Client: My starting design is a 76-residue minibinder against an HTH cro/C1-type domain-containing protein from Pseudomonadota.

Target: MRLQEIGGLIRKARTAHGLTQAGLAESAGLSRTTLNQLENGLFPDLGVKKMQNVLDRLGLDLSVVPSPKSRGPDYVRMACVTANVPYRHALTEDELVHALLSGKVPRNRGPHLRRLFEEAPRALLDGLALQVGGWARPGKVASNLARLSQALNISQ

Starting design: DDDDEEEALEIIKRFFKRRMRRYLREYREYRRDGGDDDDIPDIKYNIKKLIRILFYEFGDDDDEFLEEIIYLMFSE

Folding the sequences together gives this model.
Amino acid sequence: MRLQEIGGLIRKARTAHGLTQAGLAESAGLSRTTLNQLENGLFPDLGVKKMQNVLDRLGLDLSVVPSPKSRGPDYVRMACVTANVPYRHALTEDELVHALLSGKVPRNRGPHLRRLFEEAPRALLDGLALQVGGWARPGKVASNLARLSQALNISQ
Amino acid sequence: DDDDEEEALEIIKRFFKRRMRRYLREYREYRRDGGDDDDIPDIKYNIKKLIRILFYEFGDDDDEFLEEIIYLMFSE
Repeated sequence: MRLQEIGGLIRKARTAHGLTQAGLAESAGLSRTTLNQLENGLFPDLGVKKMQNVLDRLGLDLSVVPSPKSRGPDYVRMACVTANVPYRHALTEDELVHALLSGKVPRNRGPHLRRLFEEAPRALLDGLALQVGGWARPGKVASNLARLSQALNISQ
Repeated sequence: DDDDEEEALEIIKRFFKRRMRRYLREYREYRRDGGDDDDIPDIKYNIKKLIRILFYEFGDDDDEFLEEIIYLMFSE
């Protein structure tokens, strides 16, 4: 499970409890800005204790489970492999997810994203958008894909 | 829908297999032309990335699938 995925779950649970970001952040010992970034998948790292505080306020808990033998399809991973052939300096999965959630091309990774968008089959790009779109507000990833394509000068 | 996702994954699997076959041909042409393995790190690296994604996303514990990938690497 990616941290960006947890951020989306926190947003859904907070909204279901009728809490504001400011209210949840205060009760969990975070700034409102930090909680907003966490929920949007844009915060680079949050300590386990702070994460537990947020989850406790939402009636959620952390558990440790064995990793499954098979995870099922992971479109982010497949997209990164597509982007990274033939490059030695890899676009990371976190960089790709951050680009999709922010609409910003990662530093020094323009060629990687261009390769992904130009070479990946539509089925891969659609699966990527659906997977990451589940962690964001509706329409956000679709809007950011268009923004990234424009920034990279890619015609449809 | 499970049928739509299965079809999408099959398309993606074929995409990665086509890319792998391309790099395997380049590797064998390089070797046929007298090239040294020490001088082709990029071709081997690209083959490794494609093998990993094929096994990780589309492989299972089945030795038969592993044997097919090894065959493709070393028989052609």

How does it sit?

Consultant: All structures and binding effects here are computed estimates, untested by experiment. On binder helix 1, Leu9, Ile12, Phe15 and Phe16 cover a largely nonpolar target surface including Pro73, Tyr75, Met78, Pro121 and Leu124. Helix 2 sets Ile53 against target Met78 and Val81, while Asp42 and Glu57 form salt bridges with target Arg88 and Arg77. Throughout, residues we name from 73 upward are the target's; lower numbers are the binder's.

Client: The first mutant has p.Glu5Pro, p.Phe15Met and p.Tyr56His. Glu5 grazes target Pro73 and Tyr75, Phe15 rests on Thr82, Glu119 and Pro121, and Tyr56 on Arg77. What is your verdict?

Consultant: Very unfavourable; predicted binding drops sharply, and no reliable pose emerges. Losing the Phe15 ring or putting proline in a helix could be responsible.

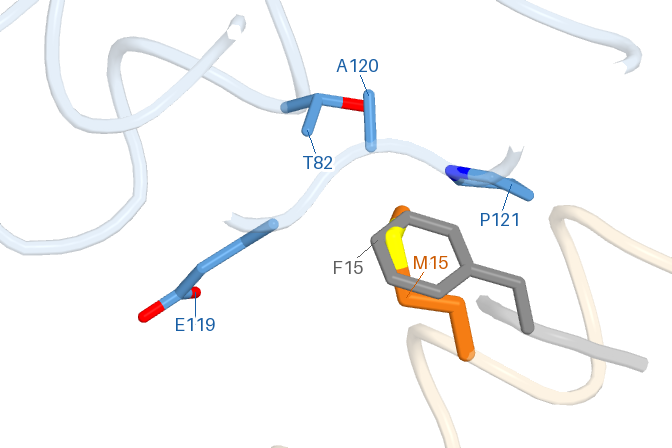
Close-up of p.Phe15Met by target Thr82, Glu119 and Pro121, with the old side chain gray, the new orange and target residues blue. These views use one predicted model apiece and draw its polar contacts as dashes; the text goes by what most predictions agree on, which may be fewer bonds.

Client: Are p.Asp3Leu, p.Asp42Phe and p.Leu50Ile harmful or helpful? Only Asp42 has a steady partner, target Arg88.

Consultant: Helpful, the predictions suggest, so this becomes the current lead. Phe42 lies against Asn84, Val85 and Pro86, Ile50 brushes Val81, and Leu3 stays free. The new packing may outweigh the lost salt bridge, though no mutation is isolated.

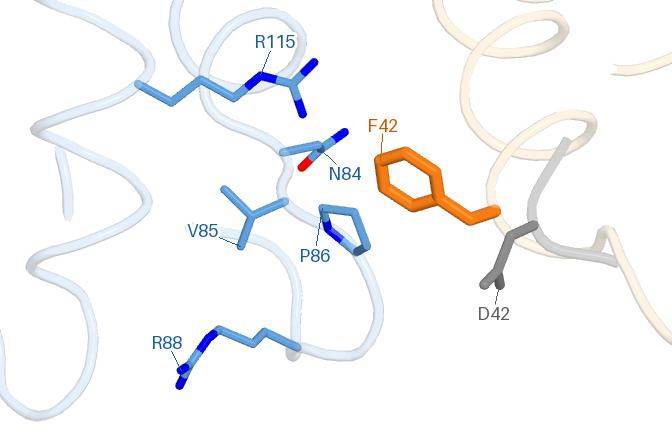
The p.Asp42Phe site with target Asn84, Val85, Pro86 and Arg88.

Client: Do p.Ile12Asn, p.Asn46Arg and p.Ile53Val improve or worsen binding? Ile12 nestles among target Tyr75, Met78, Ala123 and Leu124, Asn46 hydrogen-bonds to Asn84, and Ile53 touches Met78 and Val81.

Consultant: They worsen predicted binding greatly, leaving no dependable pose. Polar asparagine probably suits Ile12's greasy surroundings poorly.

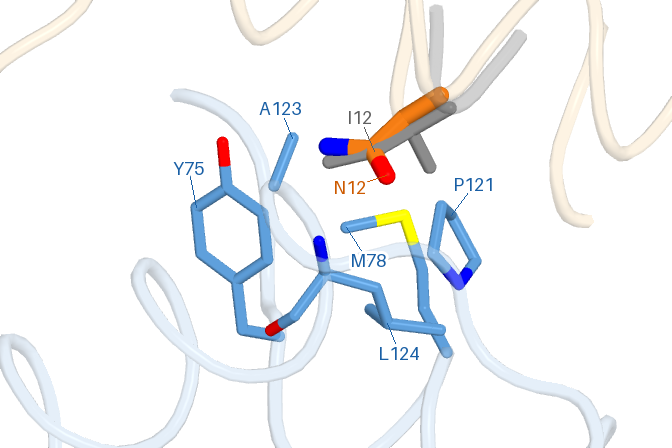
The p.Ile12Asn site among target Tyr75, Met78, Ala123 and Leu124.

Client: Tell me whether p.Ile12Asn and p.Ile53Val affect binding alongside p.Arg52Gly instead. Arg52 has no lasting contact.

Consultant: They seem to: modelled binding weakens severely. Asn12 keeps Ala123 and Leu124, hydrogen-bonding to the latter's backbone, but loses Tyr75 and Met78. Val53 keeps both partners, and Gly52 skims Arg77. Leu9 also leaves Tyr75, so poorer packing there is a plausible cause.

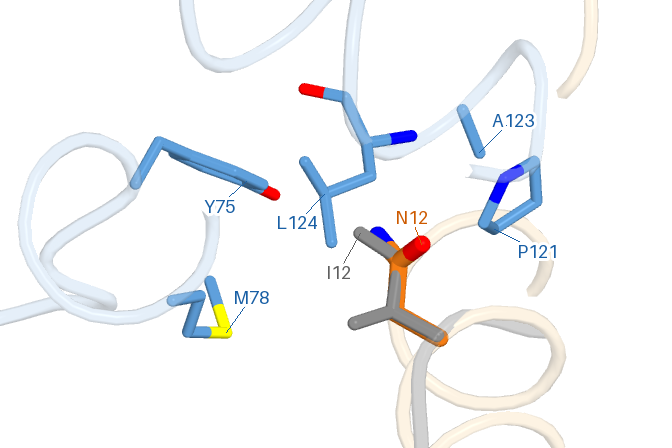
Target Tyr75, Met78, Ala123 and Leu124 around p.Ile12Asn.

Client: What verdict would you give p.Ile12Asn and p.Ile53Val with p.Asp39Glu, where Asp39 has no regular partner?

Consultant: Strongly unfavourable; expected binding falls, with no convincing placement. The recurring pair looks responsible, although these mutants cannot separate its members.

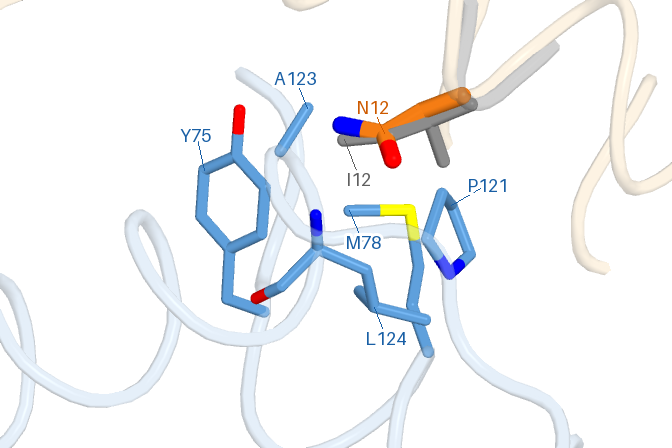
Close-up of p.Ile12Asn with target Tyr75, Met78 and Leu124.

Client: Are p.Phe15Glu, p.Phe42Trp and p.Glu57Lys harmful or helpful? Phe15 meets target Thr82, Glu119 and Pro121, Phe42 covers Asn84 through Pro86, and Glu57 holds Arg77 and the Asp74 backbone.

Consultant: Very harmful, by prediction, and the pose is uncertain. Glu15 would face Glu119 and Lys57 would face Arg77, so repulsion is a likely contributor.

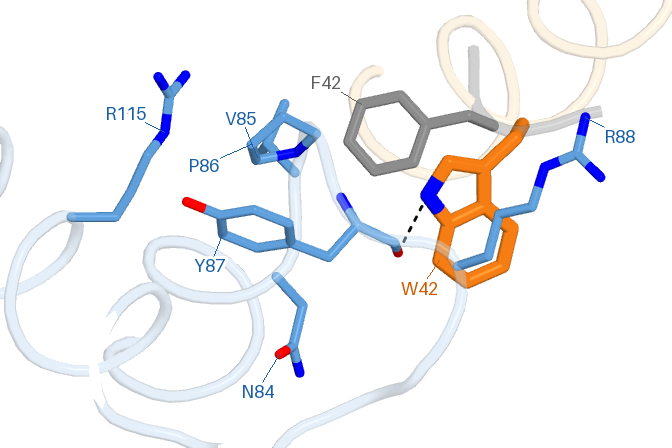
The p.Phe42Trp site beside target Asn84, Val85 and Pro86.

Client: Do p.Ile11Met, p.Arg22Asp and p.Glu57Leu improve or worsen binding? Ile11 grazes target Pro121 and Ala123, Arg22 sits near like-charged Arg115, and Glu57 holds Asp74 and Arg77.

Consultant: They worsen computed binding considerably, and the binder shifts. Met11 reaches Ala123, Asp22 has no steady partner, and Leu57 meets Met78. Leucine cannot replace glutamate's salt bridge or hydrogen bond, which probably matters.

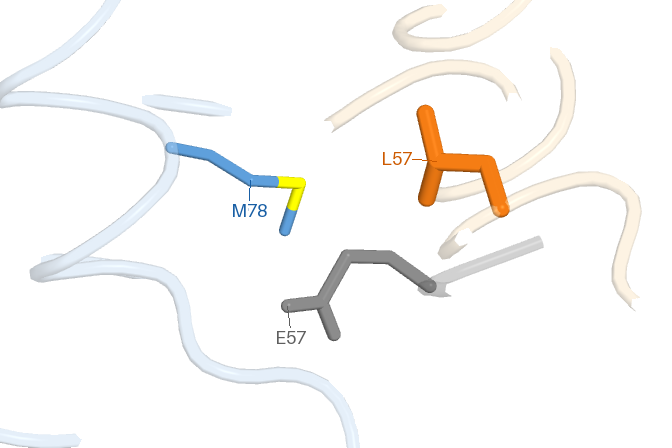
Target Met78 and p.Glu57Leu, with the old binder laid onto the new pose.

Client: Tell me whether p.Asn46Arg and p.Ile53Val affect binding by themselves. Asn46 bonds to target Asn84; Ile53 covers Met78 and Val81.

Consultant: They seem to: predicted binding weakens. Arg46 trades the hydrogen bond for contact with Val85, while Val53 keeps its partners, so the cause is unclear. The loss is larger when p.Ile12Asn joins them, supporting Ile12's importance.

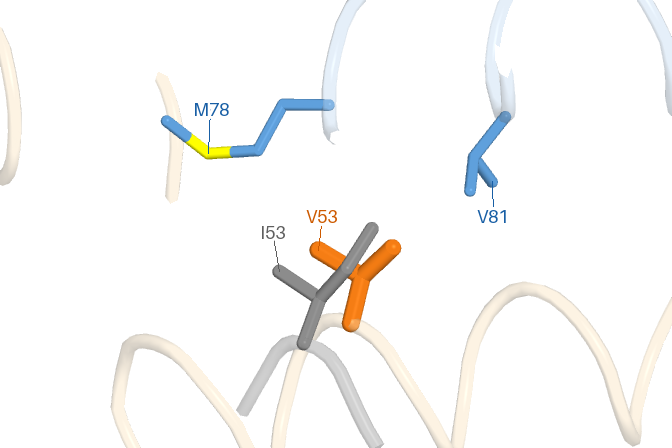
The p.Ile53Val site against target Met78 and Val81.

Client: Your verdict on p.Ala8Val, p.Ile50Ala and p.Glu57Asp? Ala8 skims target Ala123, Ile50 skims Val81, and Glu57 links Asp74 and Arg77.

Consultant: Unfavourable; modelled binding goes far down. Val8 meets Tyr75 while Leu9 loses it, and Ala50 still brushes Val81. Asp57 retains the salt bridge but misses the Asp74 backbone, suggesting that length matters alongside charge.

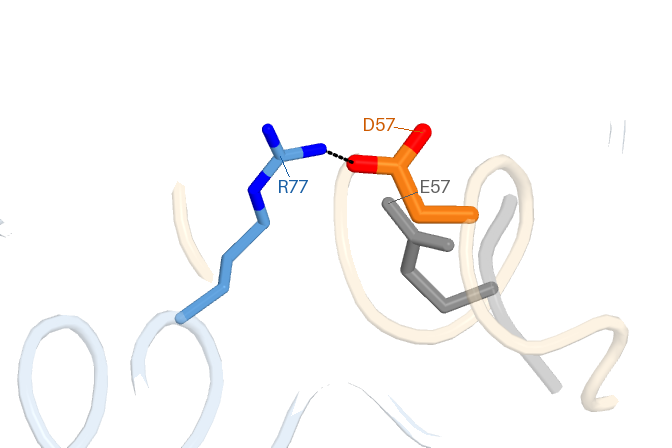
Target Arg77 and p.Glu57Asp, with the old binder superimposed on the new pose.

Client: Are p.Arg19His, p.Phe42Leu and p.Glu57Met harmful or helpful? Arg19 bonds to target Thr82 and Glu119, Phe42 covers Asn84 through Pro86, and Glu57 holds Asp74 and Arg77.

Consultant: Decidedly harmful, as modelled. His19 only grazes Arg115 and Glu119, Leu42 meets Arg88, and Met57 rests on Met78. Losing Glu57's polar contacts is again a likely factor.

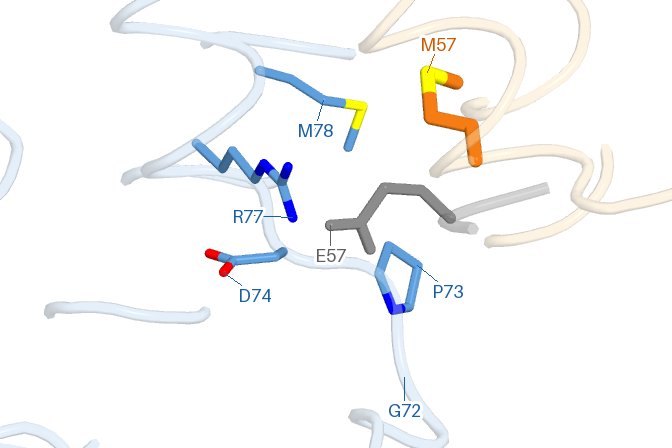
Close-up of p.Glu57Met near target Asp74, Arg77 and Met78.

Client: Do p.Lys49Gln and p.Tyr56Glu improve or worsen binding? In the current lead, Lys49 touches target Val81 and Tyr56 has no stable contact.

Consultant: They improve predicted binding, and both carry forward. Gln49 keeps Val81, Glu56 forms a salt bridge with Arg77, and Asp39 gains a hydrogen bond to Tyr87. A second acid beside Arg77 plausibly helps, though either mutation could contribute.

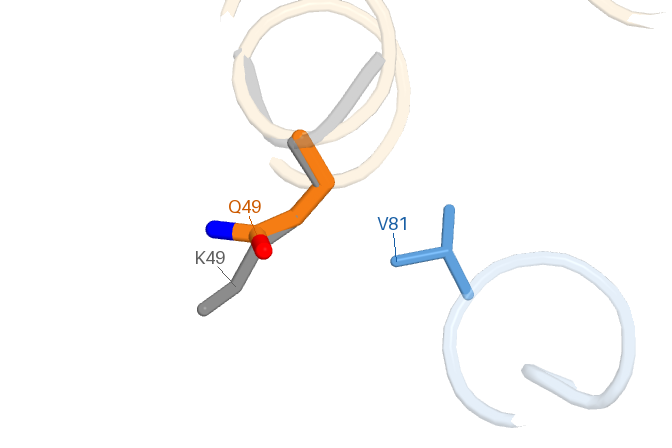
The p.Lys49Gln site beside target Val81.

Client: Tell me whether p.Phe15Tyr, p.Arg19Leu, p.Tyr23Thr and p.Asn46Arg affect binding. Phe15 lies on target Thr82, Glu119 and Pro121, and Arg19 bonds to Thr82 and Glu119 near Arg115. Tyr23 hydrogen-bonds to Arg115, and Asn46 to Asn84.

Consultant: They seem to: computed binding improves, making this the current lead. Tyr15 adds a hydrogen bond to Glu119, Leu19 rests on Val85, and Thr23 grazes it. Arg46 now bonds to the backbone of Asn84, Tyr87 and Arg88, while Asp39 pairs with Arg88. Arginine suits exposed carbonyls, but given its earlier showing, any benefit probably depends on its neighbours.

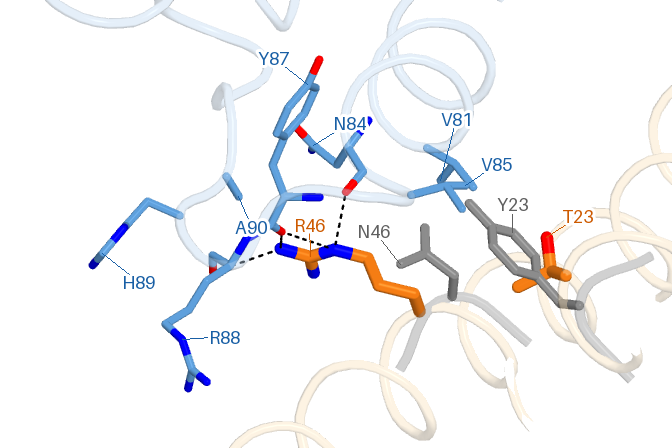
Close-up of p.Asn46Arg and p.Tyr23Thr with target Asn84, Val85, Tyr87 and Arg88.

Client: What verdict would you give p.Tyr15Phe, p.Arg52Gly and p.Phe55Val? Tyr15 bonds to target Glu119, Arg52 brushes Arg77, and Phe55 lacks a steady partner.

Consultant: Neutral; predicted binding is flat, and the current lead stays. Phe15 keeps the packing without the hydrogen bond, so the ring seems to matter more than the hydroxyl. Gly52 and Val55 remain peripheral.

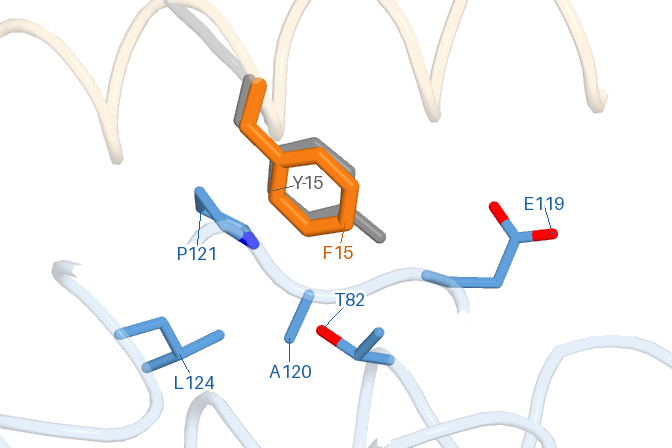
The p.Tyr15Phe site with target Thr82, Glu119 and Pro121.

Client: Are p.Arg52Gly and p.Ile53Val harmful or helpful? Arg52 skims target Arg77, while Ile53 contacts Arg77, Met78 and Val81.

Consultant: Neither, going by the predictions, so they are not kept. Val53 still covers Met78 and Val81, so a smaller nonpolar residue apparently suffices in this background.

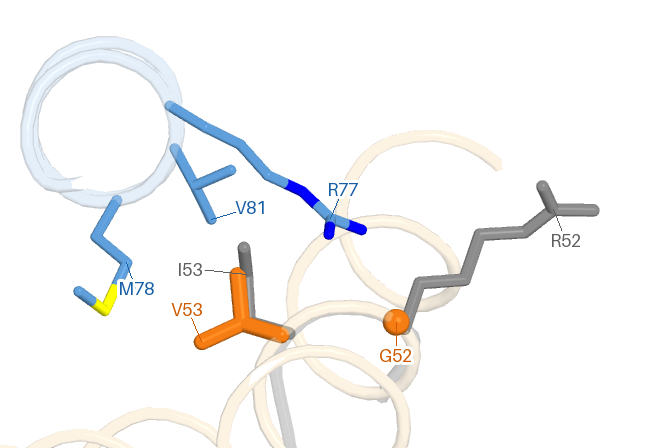
Target Arg77, Met78 and Val81 with p.Ile53Val and p.Arg52Gly.

Client: Do p.Ala8Met, p.Arg46Leu and p.Ile53Gln improve or worsen binding? Ala8 grazes target Ala123, Arg46 grips the backbone around Tyr87, and Ile53 covers Arg77, Met78 and Val81.

Consultant: They worsen expected binding markedly. Met8 gains Tyr75, Ala123 and Asp126, but Leu46 merely rests on Asn84 and Val85. Gln53 leaves Val81 and bonds to Arg77, while Glu56 loses its salt bridge and Glu57 loses Asp74. Damage at both polar anchors probably outweighs the added packing.

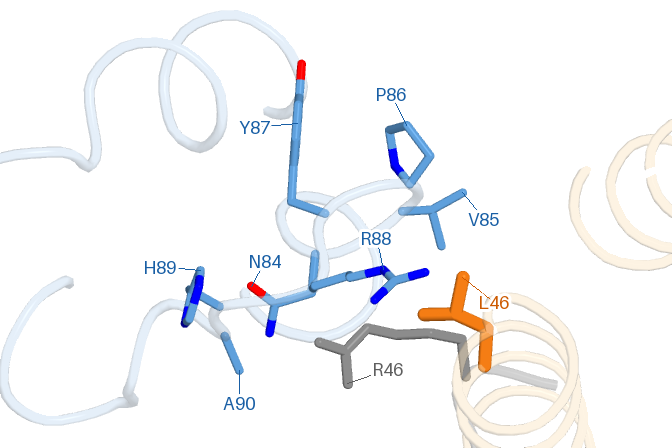
The p.Arg46Leu site by target Asn84, Val85, Tyr87 and Arg88.

Client: Tell me whether p.Leu9His, p.Phe16Asp, p.Arg46His and p.Glu57Gln affect binding. Leu9 touches target Pro73 and Tyr75, Phe16 touches Met78 and Val81, and Arg46 and Glu57 supply those anchors.

Consultant: They seem to: modelled binding weakens drastically, without a trustworthy pose. Burying aspartate against nonpolar residues should be costly, but any of the four could contribute.

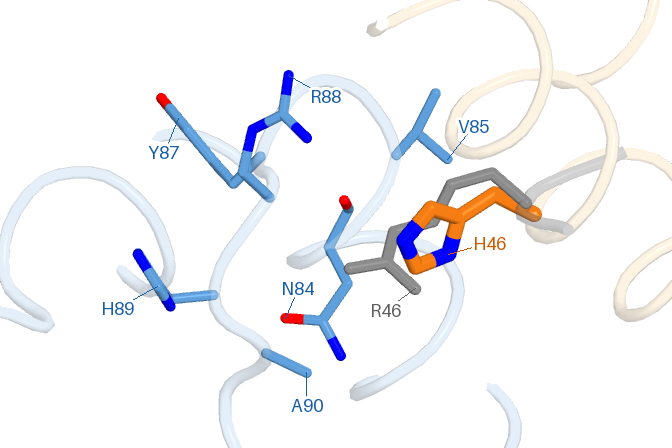
Close-up of p.Arg46His near target Asn84, Tyr87 and Arg88.

Client: Your verdict on p.Asp37Glu, p.Phe42Thr and p.Lys48Arg? Only Phe42 has steady contacts, now with target Tyr87 and Arg88.

Consultant: Neutral; computed binding is about level, so the current lead stands. Thr42 only brushes those residues, and Glu37 and Arg48 stay unengaged. The ring seems dispensable here, perhaps because Arg46 holds the same loop.

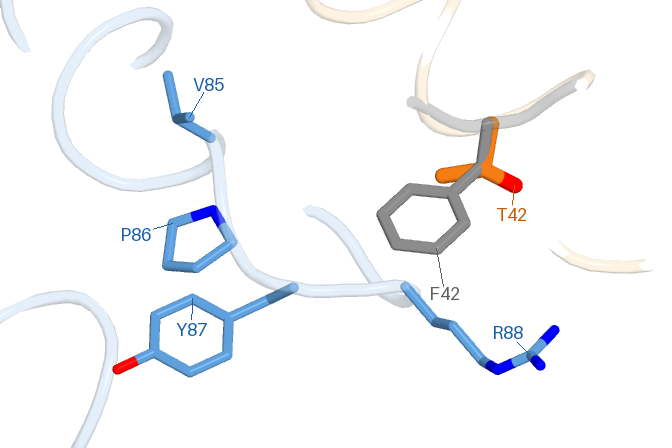
The p.Phe42Thr site beside target Tyr87 and Arg88.

Client: Are p.Ile12Glu, p.Phe16Ala, p.Arg22Ile and p.Ile50Met harmful or helpful? Ile12 contacts target Tyr75, Ala123 and Leu124, and Phe16 covers Met78 and Val81. Arg22 pairs with Glu119, and Ile50 skims Val81 and Val85.

Consultant: Very harmful, by prediction, with no credible placement. Adding charge and removing bulk probably disrupts the nonpolar centre of the interface.

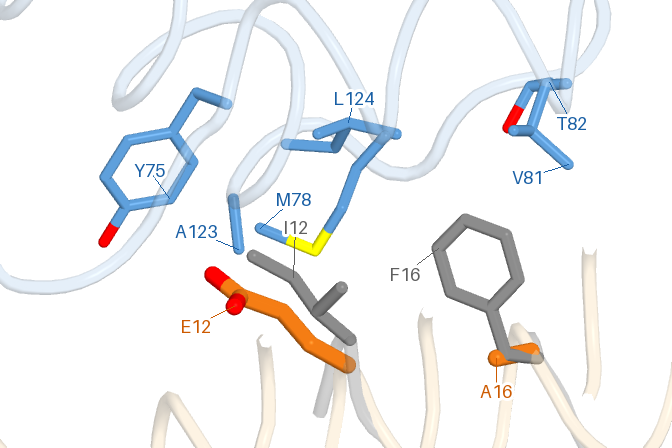
Target Tyr75, Met78, Val81 and Leu124 around p.Ile12Glu and p.Phe16Ala, with the mutant laid onto the earlier design's pose.

Client: Which design is best overall?

Consultant: The current lead, predicted to bind far better than the start, with a confidently modelled interface. It carries p.Asp3Leu, p.Phe15Tyr, p.Arg19Leu, p.Tyr23Thr, p.Asp42Phe, p.Asn46Arg, p.Lys49Gln, p.Leu50Ile and p.Tyr56Glu.

Its sequence is: DDLDEEEALEIIKRYFKRLMRRTLREYREYRRDGGDDDDIPFIKYRIKQIIRILFEEFGDDDDEFLEEIIYLMFSE

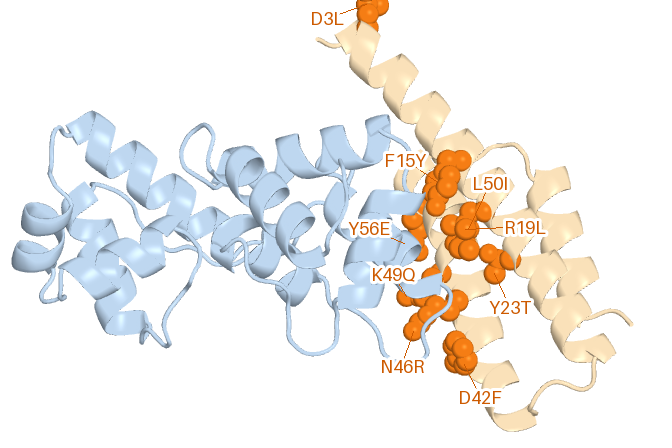
The whole final complex, with the target pale blue, the binder pale orange and side chains differing from the start as orange spheres.

Client: What does this target want from a binder?

Consultant: The predictions favour a nonpolar centre between polar anchors. Binder positions 9, 12, 16 and 53 want hydrophobic side chains over target Tyr75, Met78, Val81 and Leu124, and position 15 an aromatic ring by Pro121. At one end, Glu57 reaches both Arg77 and the Asp74 backbone, supported by Glu56. At the other, Arg46 bonds to the backbone of Asn84, Tyr87 and Arg88, at least with Leu19 and Thr23 present. Positions 42, 52 and 55 look tolerant in the final design, as does valine at 53.

Since the mutations come in groups, individual roles are inferences. Still, the predictions argue against polar or charged residues in the centre, against replacing Glu57 even with aspartate, and against giving up Arg46's backbone bonds.